The target is a glutaredoxin family protein from Burkholderiaceae.

Target sequence: MKRASGAPFVLYGRAWCHLCEDMRAELEPIAARHGLGVEWIDIDEDPLLEARYNERVPVLMLDGVELCQYRLDVRAVNAALDAREPRGR

Starting antibody Fv, numbered sequentially along each chain: VH: QVQLQETGGGLVQPGASMKLSCKASGFTSLNTIMYWVRQRPGQGLEWVAWIIIVIDKFDYNDKVKGRATITRDTSSNTAYLQMSSLTSEDTAVYYCAREYRLSTYWGQGTTVTVSS VL: DIVLTQTPLTLPVSPGQRATISCRASQSLLRFGRNRLQWYQQKPGQPPKLLVYWASNLASGVPARFSGSGSGTDFTLTIHPVEPEDFATYFCQQSYQLPYTFGGGTKLEIK

This is the structural model for those sequences.
Amino acid sequence: MKRASGAPFVLYGRAWCHLCEDMRAELEPIAARHGLGVEWIDIDEDPLLEARYNERVPVLMLDGVELCQYRLDVRAVNAALDAREPRGR
Amino acid sequence: QVQLQETGGGLVQPGASMKLSCKASGFTSLNTIMYWVRQRPGQGLEWVAWIIIVIDKFDYNDKVKGRATITRDTSSNTAYLQMSSLTSEDTAVYYCAREYRLSTYWGQGTTVTVSS
Amino acid sequence: DIVLTQTPLTLPVSPGQRATISCRASQSLLRFGRNRLQWYQQKPGQPPKLLVYWASNLASGVPARFSGSGSGTDFTLTIHPVEPEDFATYFCQQSYQLPYTFGGGTKLEIK
Repeated sequence: MKRASGAPFVLYGRAWCHLCEDMRAELEPIAARHGLGVEWIDIDEDPLLEARYNERVPVLMLDGVELCQYRLDVRAVNAALDAREPRGR
Repeated sequence: QVQLQETGGGLVQPGASMKLSCKASGFTSLNTIMYWVRQRPGQGLEWVAWIIIVIDKFDYNDKVKGRATITRDTSSNTAYLQMSSLTSEDTAVYYCAREYRLSTYWGQGTTVTVSS
Repeated sequence: DIVLTQTPLTLPVSPGQRATISCRASQSLLRFGRNRLQWYQQKPGQPPKLLVYWASNLASGVPARFSGSGSGTDFTLTIHPVEPEDFATYFCQQSYQLPYTFGGGTKLEIK
């Protein structure tokens, strides 16, 4: 599936961050199964992002809504994906 | 500006316990890995324990598991390593190390000598 | 745990020569396009000092005579030309997964 509606998953992290890489590694297979992209954002490249997220990374967003931080919350991700349906019901 | 200081080393008897401290300054992030590494005389570097403070997750090398405890005091920005039932195999320089941005910072080390 | 095997254990060289130190990992250290391997220098009585991170990036303040290369499981630290202050022990370290583990070390000695 194409990311025509923007960056569905956004993962805020930093370059040398073990928790950030672990969350990314756990998330990417889930995102791939649903045909969704993951945008990785290095907070150290933007002072406003660094100020907001410094001690909070990794932070996972889906469609602009924060789902979890530090560790992937698979239940929260799956619930958000279930609610996201790309077509009406 | 980032600085780590270990304390608590010294001469101890076999079977005794020790408590090492690692005080950090200049760190603003709590979501990084802190770990203890030891170096036996004339030998290489061996991990001892690690902790990720924000998720309270930790682990120990099998050689110390069951007799080691890693803890922290966030108000003083200090981490601790306690070990009991010490043997001559525990004689080493003990370093604390912490990842911060694109580097790993190390303390100067504290020496523990277990008389045999 | 990931095992790192360094060769040689001792490397005699003269100042001005090229020193090459190898580190082999028990599994690939490649994660998200980057090799999670570091090189450290340690002099007697001092803590380890970071030289290279992610296989090939020089740490701040490290002279250009140091370089790292390799990918996957096989990595190399090269020093050229060797200077008198470079005689020390060198360790590789992986940060691919916890626990972070170290190679056994290579002692660079004056020939």

All structures and binding effects described here come from computational prediction rather than measurement.

The first candidate, VH E99D + R101L, is predicted to be deleterious relative to the starting design. Both positions lie in CDR-H3. VH Glu99 hydrogen-bonds to target Trp16, whereas the shorter aspartate keeps the contact but loses the bond. VH Arg101 forms salt bridges with target Asp44 and Glu50, despite sitting near the like-charged target Arg14, and leucine finds no lasting partner there. VH Leu102 gains contact with target Ala15, apparently too little to offset the lost polar interactions. The starting design remains the parent.

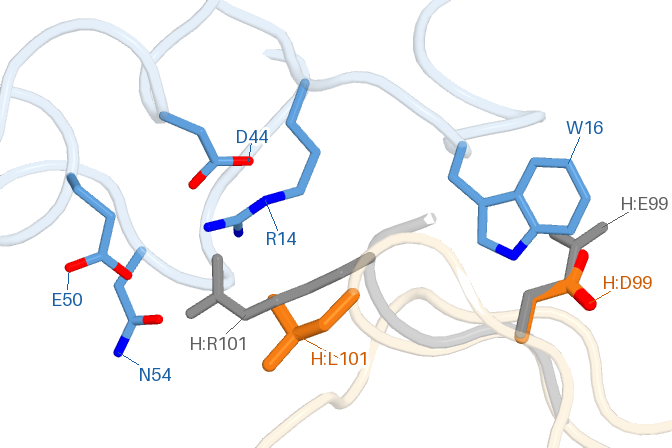
VH E99D + R101L near target Arg14, Trp16, Asp44 and Glu50, with old side chains in gray, new ones in orange and target residues in blue. Dashes in these pictures mark polar contacts in a single prediction; some don't hold up in repeat predictions, and the text doesn't count them.

VH I33V + VL R36H is predicted to be beneficial and becomes the parent. In CDR-H1, valine rests against target His18 just as isoleucine does, with one carbon fewer. In CDR-L1, the salt bridge from VL Arg36 to target Glu21 becomes a hydrogen bond from histidine, while framework residue VL Leu50 loses contact with target Trp16. These contacts do not readily explain the gain, and neither mutation can be credited alone.

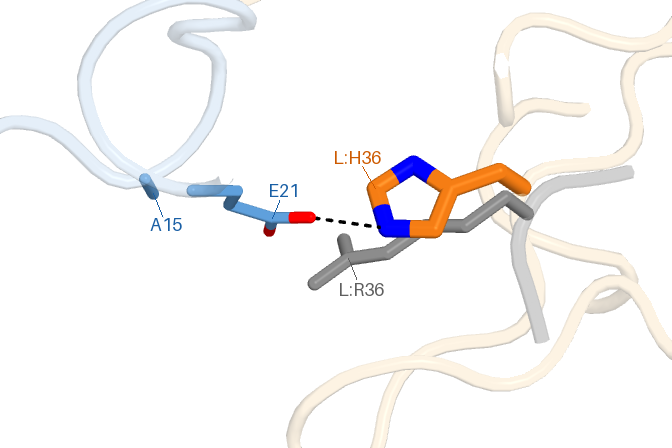
VL R36H beside target Ala15 and Glu21.

The prediction for VH S103T is neutral, so the parent stays. Serine at this CDR-H3 position only grazes target Trp16, and threonine, with its extra methyl group, does the same.

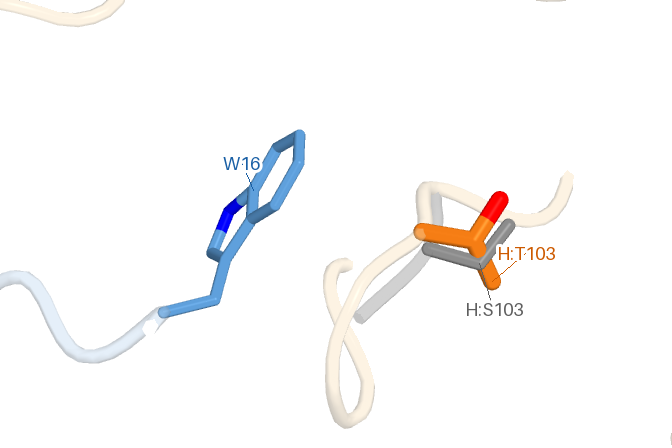
VH S103T beside target Trp16.

VL R34L is predicted to be deleterious and is dropped. VL Arg34, in CDR-L1, lies against target Ala15 and hydrogen-bonds to its backbone. Leucine has no side-chain donor and merely brushes target Glu21. The hydrogen bond from VH Glu99 to target Trp16 also disappears, although VH Leu102 picks up contact with target Ala15. The likely lesson is that this position needs a long side chain with a donor at its tip.

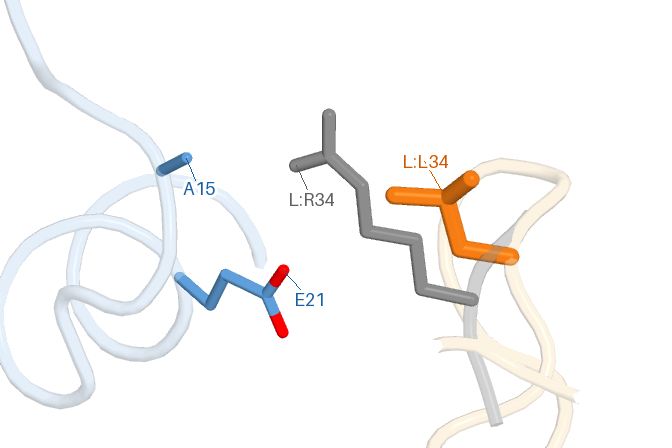
VL R34L near target Ala15 and Glu21.

Next comes VH R101K + L102P + VL R34K, which is predicted to be beneficial. In the current parent, VH Arg101 pairs only with target Glu50; lysine reaches Asp44 as well, while remaining near target Arg14. Proline at VH 102 makes less contact with target Trp16 than leucine does, though its ring may restrain CDR-H3. VL Lys34 preserves the hydrogen bond to the backbone of target Ala15 and adds a salt bridge with target Glu21. Better charge pairing is a plausible explanation, but the gain belongs to the set, and all three mutations are carried forward.

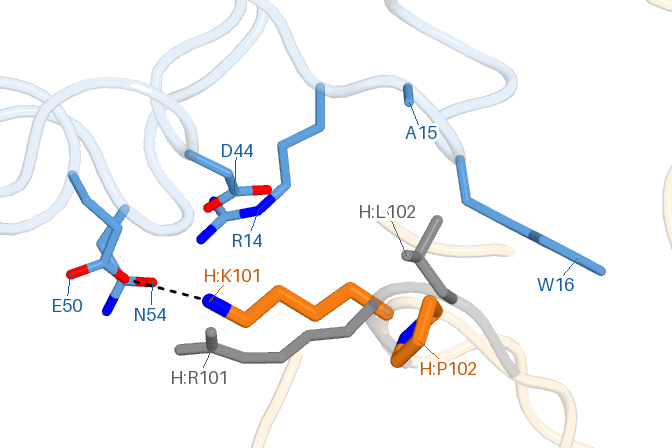
VH R101K + L102P near target Arg14, Trp16, Asp44 and Glu50.

With VH S29R + VL L98S, the predicted effect is deleterious, and the parent is kept. VH Ser29, in CDR-H1, makes only glancing contact with target Glu55. Arginine lies against that residue and adds a backbone hydrogen bond to it, but also brings its positive charge up against target Arg14. In CDR-L3, VL Leu98 covers target His18, which the small, polar serine scarcely reaches. Charge repulsion, lost packing or both could outweigh the new bond.

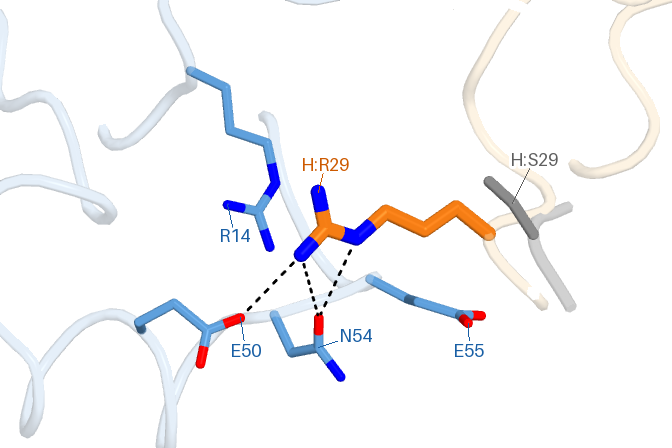
VH S29R near target Arg14, Asn54 and Glu55.

VH S103T, now made in the parent carrying VH Lys101 and Pro102, is predicted to be beneficial and is adopted. Serine has no persistent target contact in this background, and threonine just grazes target Trp16. The larger changes are indirect: VH Lys101 settles against target Trp16 and gives up its salt bridge with target Asp44, while VL Gln38 and Tyr53 lose contact with the tryptophan. The branched threonine may favor a different arrangement of the altered loop. A mutation that is neutral in one background can therefore be worth revisiting once its neighbors change.

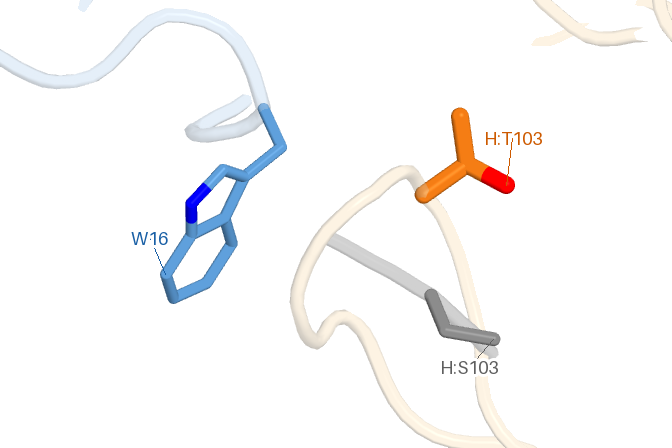
VH S103T and target Trp16 in the updated parent.

Shortening a CDR-H1 side chain with VH N31S is predicted to be deleterious. VH Asn31 hydrogen-bonds to the backbone of target Glu55 and Val57 and sits against target Glu55 and Tyr70. Serine retains only the tyrosine contact. An asparagine amide can both donate and accept hydrogen bonds, which suits an exposed stretch of backbone, and the serine hydroxyl probably cannot span the same distance. Since this mutation stands alone, it is good evidence for the value of the asparagine, which is retained.

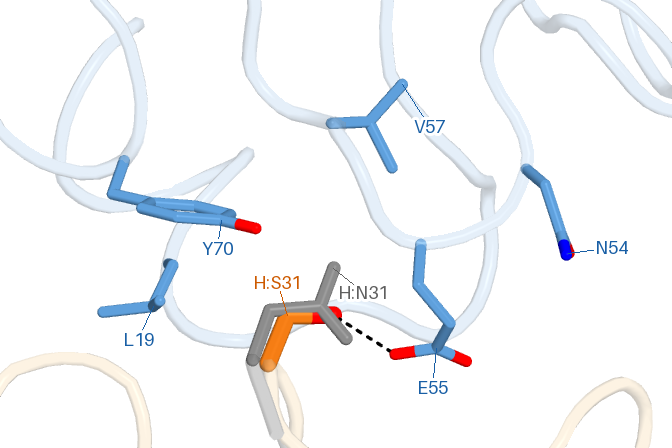
VH N31S near target Glu55, Val57 and Tyr70.

The candidate VH I52V + K101T + VL L98V is predicted to be strongly deleterious and is discarded. Valine at VH 52, in CDR-H2, preserves the contact with target Leu19. Threonine at VH 101 replaces the lysine lying along target Trp16 and only skims target Arg14, Trp16 and Asp44. Valine at VL 98 largely gives up the leucine's contact with target His18. VL Gln38 and Tyr53 return to the tryptophan without rescuing the design. Lost reach at VH 101 and VL 98 is the likeliest cause, although their shares cannot be separated.

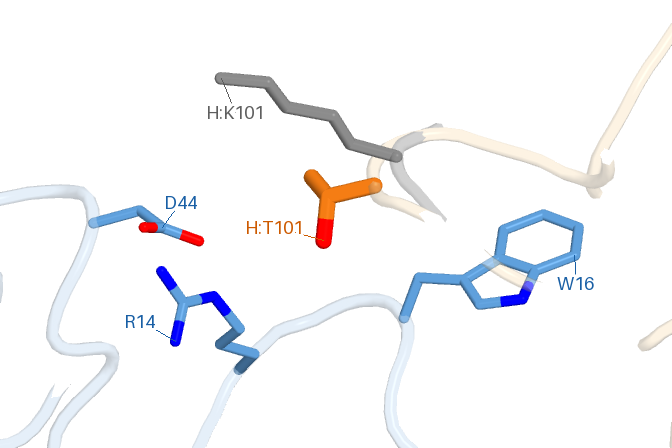
VH K101T near target Arg14, Trp16 and Asp44.

VH T32L is predicted to be neutral, leaving the parent unchanged. In CDR-H1, threonine makes marginal contact with target Trp16, whereas leucine nestles against both Trp16 and Cys17. Nonpolar contact would seem to suit these residues, yet the added packing brings no clear predicted gain.

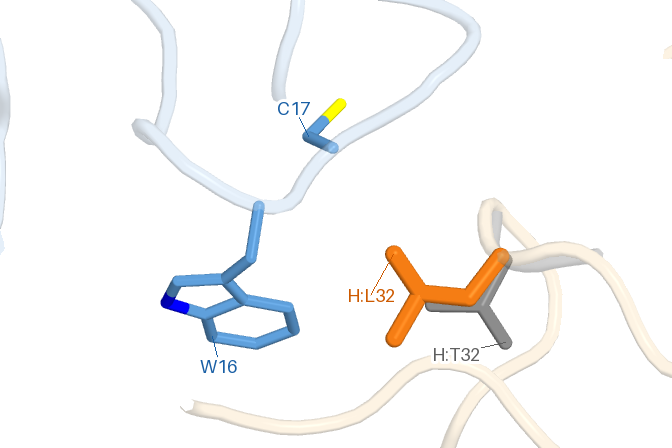
VH T32L beside target Trp16 and Cys17.

For VH Y100R, the prediction is deleterious, and the tyrosine stays. This CDR-H3 residue only brushes target Trp16, and arginine makes no lasting target contact. Elsewhere, VH Glu99 regains its hydrogen bond to target Trp16, and VH Lys101 contacts and forms a salt bridge with target Asp44. The contacts thus do not explain the loss. The aromatic ring may instead help support the loop's shape.

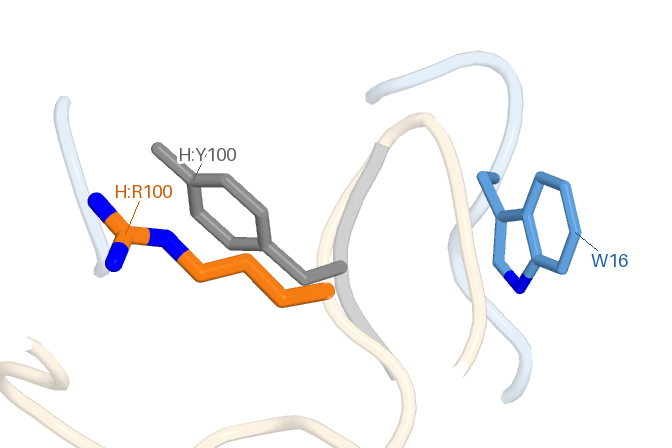
VH Y100R near target Trp16.

A strongly deleterious effect is predicted for VH Y100Q + VL F32L + Q97N, which is not kept. Glutamine at VH 100 grazes target Trp16 as tyrosine does, and both residues at VL 97, in CDR-L3, remain at the fringe of target His18. The clearer change is in CDR-L1, where VL Phe32 spreads across target Glu21, Arg24, Ala25 and Glu28 on a helix, and leucine covers only Arg24 and Ala25. VL Arg31 also loses its salt bridge to target Glu21, VL Lys34 its bond to the target Ala15 backbone, and VH Thr28 its bond to target Glu55, while VL Tyr53 regains contact with target Trp16. The broad phenyl ring may hold CDR-L1 in place, but losing VH Tyr100 could also contribute.

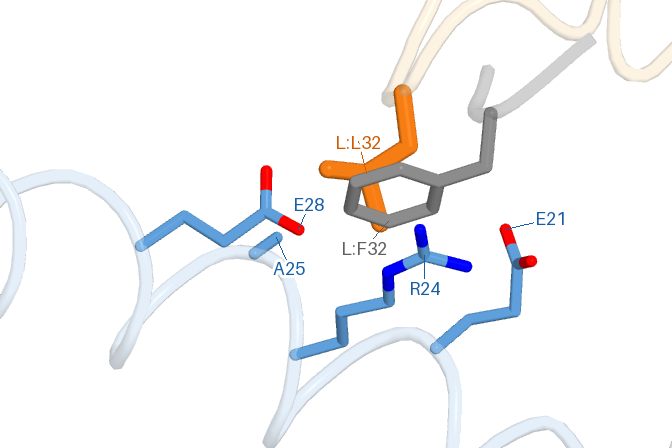
VL F32L against target Glu21, Arg24, Ala25 and Glu28.

VH T32L + M34L + I53E is predicted to be neutral, and the parent again stands. Here leucine at VH 32 trades threonine's light touch on target Trp16 for contact with target Cys17. VH 34 in CDR-H1 and VH 53 in CDR-H2 have no consistent target contact before or after mutation, which may be why even a new negative charge is tolerated.

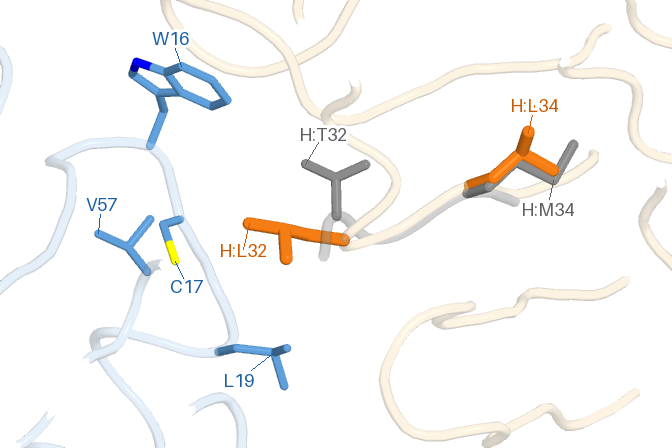
VH T32L + M34L near target Trp16, Cys17, Leu19 and Val57.

The pair VH S29K + VL R31T is predicted to be deleterious and is set aside. In this parent, VH Ser29 sits against target Glu55 and makes a backbone hydrogen bond with it. Lysine keeps the contact and bonds to target Asn54 instead, but, like arginine earlier, places a positive charge near target Arg14. In CDR-L1, VL Arg31 lies against target Glu21 and forms salt bridges with Glu21 and Asp22. Threonine loses these bridges and hardly reaches Glu21, and VL Phe32 loses contact with that glutamate too. Both mutations plausibly worsen the charge match.

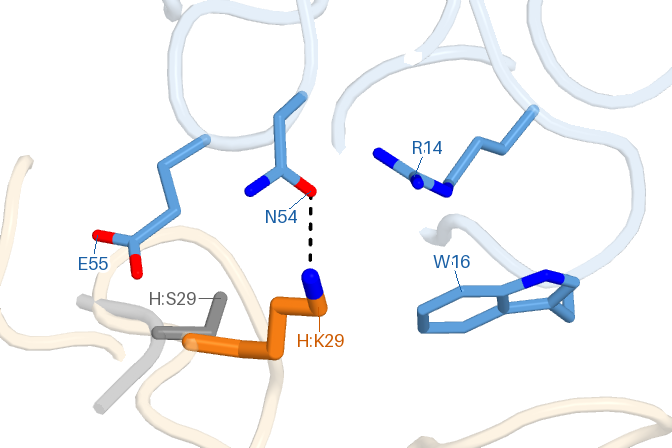
VH S29K near target Arg14, Asn54 and Glu55.

VH V54Y + VL F32A + K34E is predicted to be strongly deleterious. The model cannot place this binder reliably, so only the parent's contacts can guide interpretation. Tyrosine adds bulk where VH Val54, in CDR-H2, meets target Tyr70. Alanine removes the VL Phe32 ring from the target helix. Glutamate reverses the charge of VL Lys34, which pairs with target Glu21 and bonds to the target Ala15 backbone. Any of these could disrupt the interface, and none is carried forward.

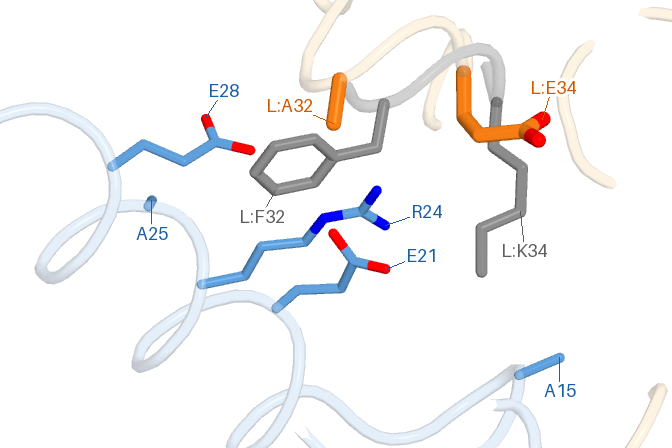
VL F32A + K34E with target Ala15, Glu21, Arg24, Ala25 and Glu28.

The best design overall carries VH I33V + R101K + L102P + S103T + VL R34K + R36H. It is predicted to bind far better than the starting design, and its interface is modelled with confidence.

Final sequence: VH: QVQLQETGGGLVQPGASMKLSCKASGFTSLNTVMYWVRQRPGQGLEWVAWIIIVIDKFDYNDKVKGRATITRDTSSNTAYLQMSSLTSEDTAVYYCAREYKPTTYWGQGTTVTVSS VL: DIVLTQTPLTLPVSPGQRATISCRASQSLLRFGKNHLQWYQQKPGQPPKLLVYWASNLASGVPARFSGSGSGTDFTLTIHPVEPEDFATYFCQQSYQLPYTFGGGTKLEIK

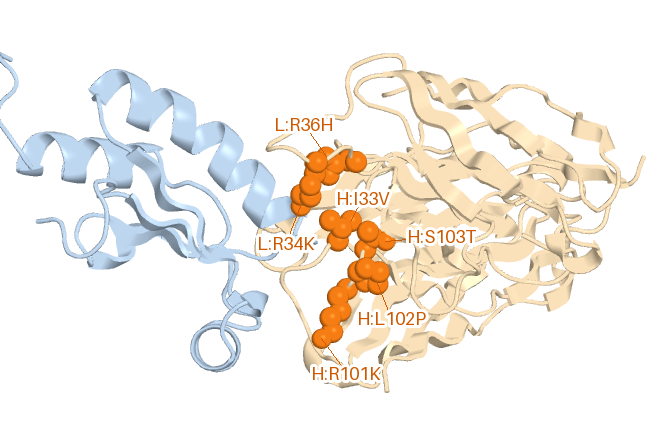
The whole final complex, with the target in pale blue, the binder in pale orange and side chains that differ from the start as orange spheres.

The predictions favor a binder that meets the target's acidic helix face with positive charges, hydrogen-bond donors and a broad aromatic ring. VL Arg31 pairs with target Glu21 and Asp22, VL His36 bonds to Glu21, and VL Lys34 links Glu21 to the target Ala15 backbone. VL Phe32 covers the helix from Glu21 to Glu28. On the target's Glu55 and Val57 backbone, the preferred partner is the amide of VH Asn31, with VH Thr28 and Ser29 also bonding to Glu55.

Around target Trp16, the favored arrangement combines VL Trp54 with a long VH Lys101, in a loop containing VH Tyr100, Pro102 and Thr103. Target His18 takes nonpolar contact from VH Val33 and VL Leu98, and hydrogen bonds from VL Tyr100 and, through its backbone, VH Glu99. The aliphatic VH Ile52, Val54 and Ile55 cover the patch formed by target Leu19, Tyr70 and Arg71.

The predictions argue most directly against shortening VH Asn31, putting leucine at VL 34 or placing arginine at VH 100. Combined mutations also caution against smaller residues at VL 31, VL 32, VL 98 and VH 101, a negative charge at VL 34, and a positive charge at VH 29 beside target Arg14. Extra nonpolar bulk at VH 32 is tolerated but offers no clear predicted benefit.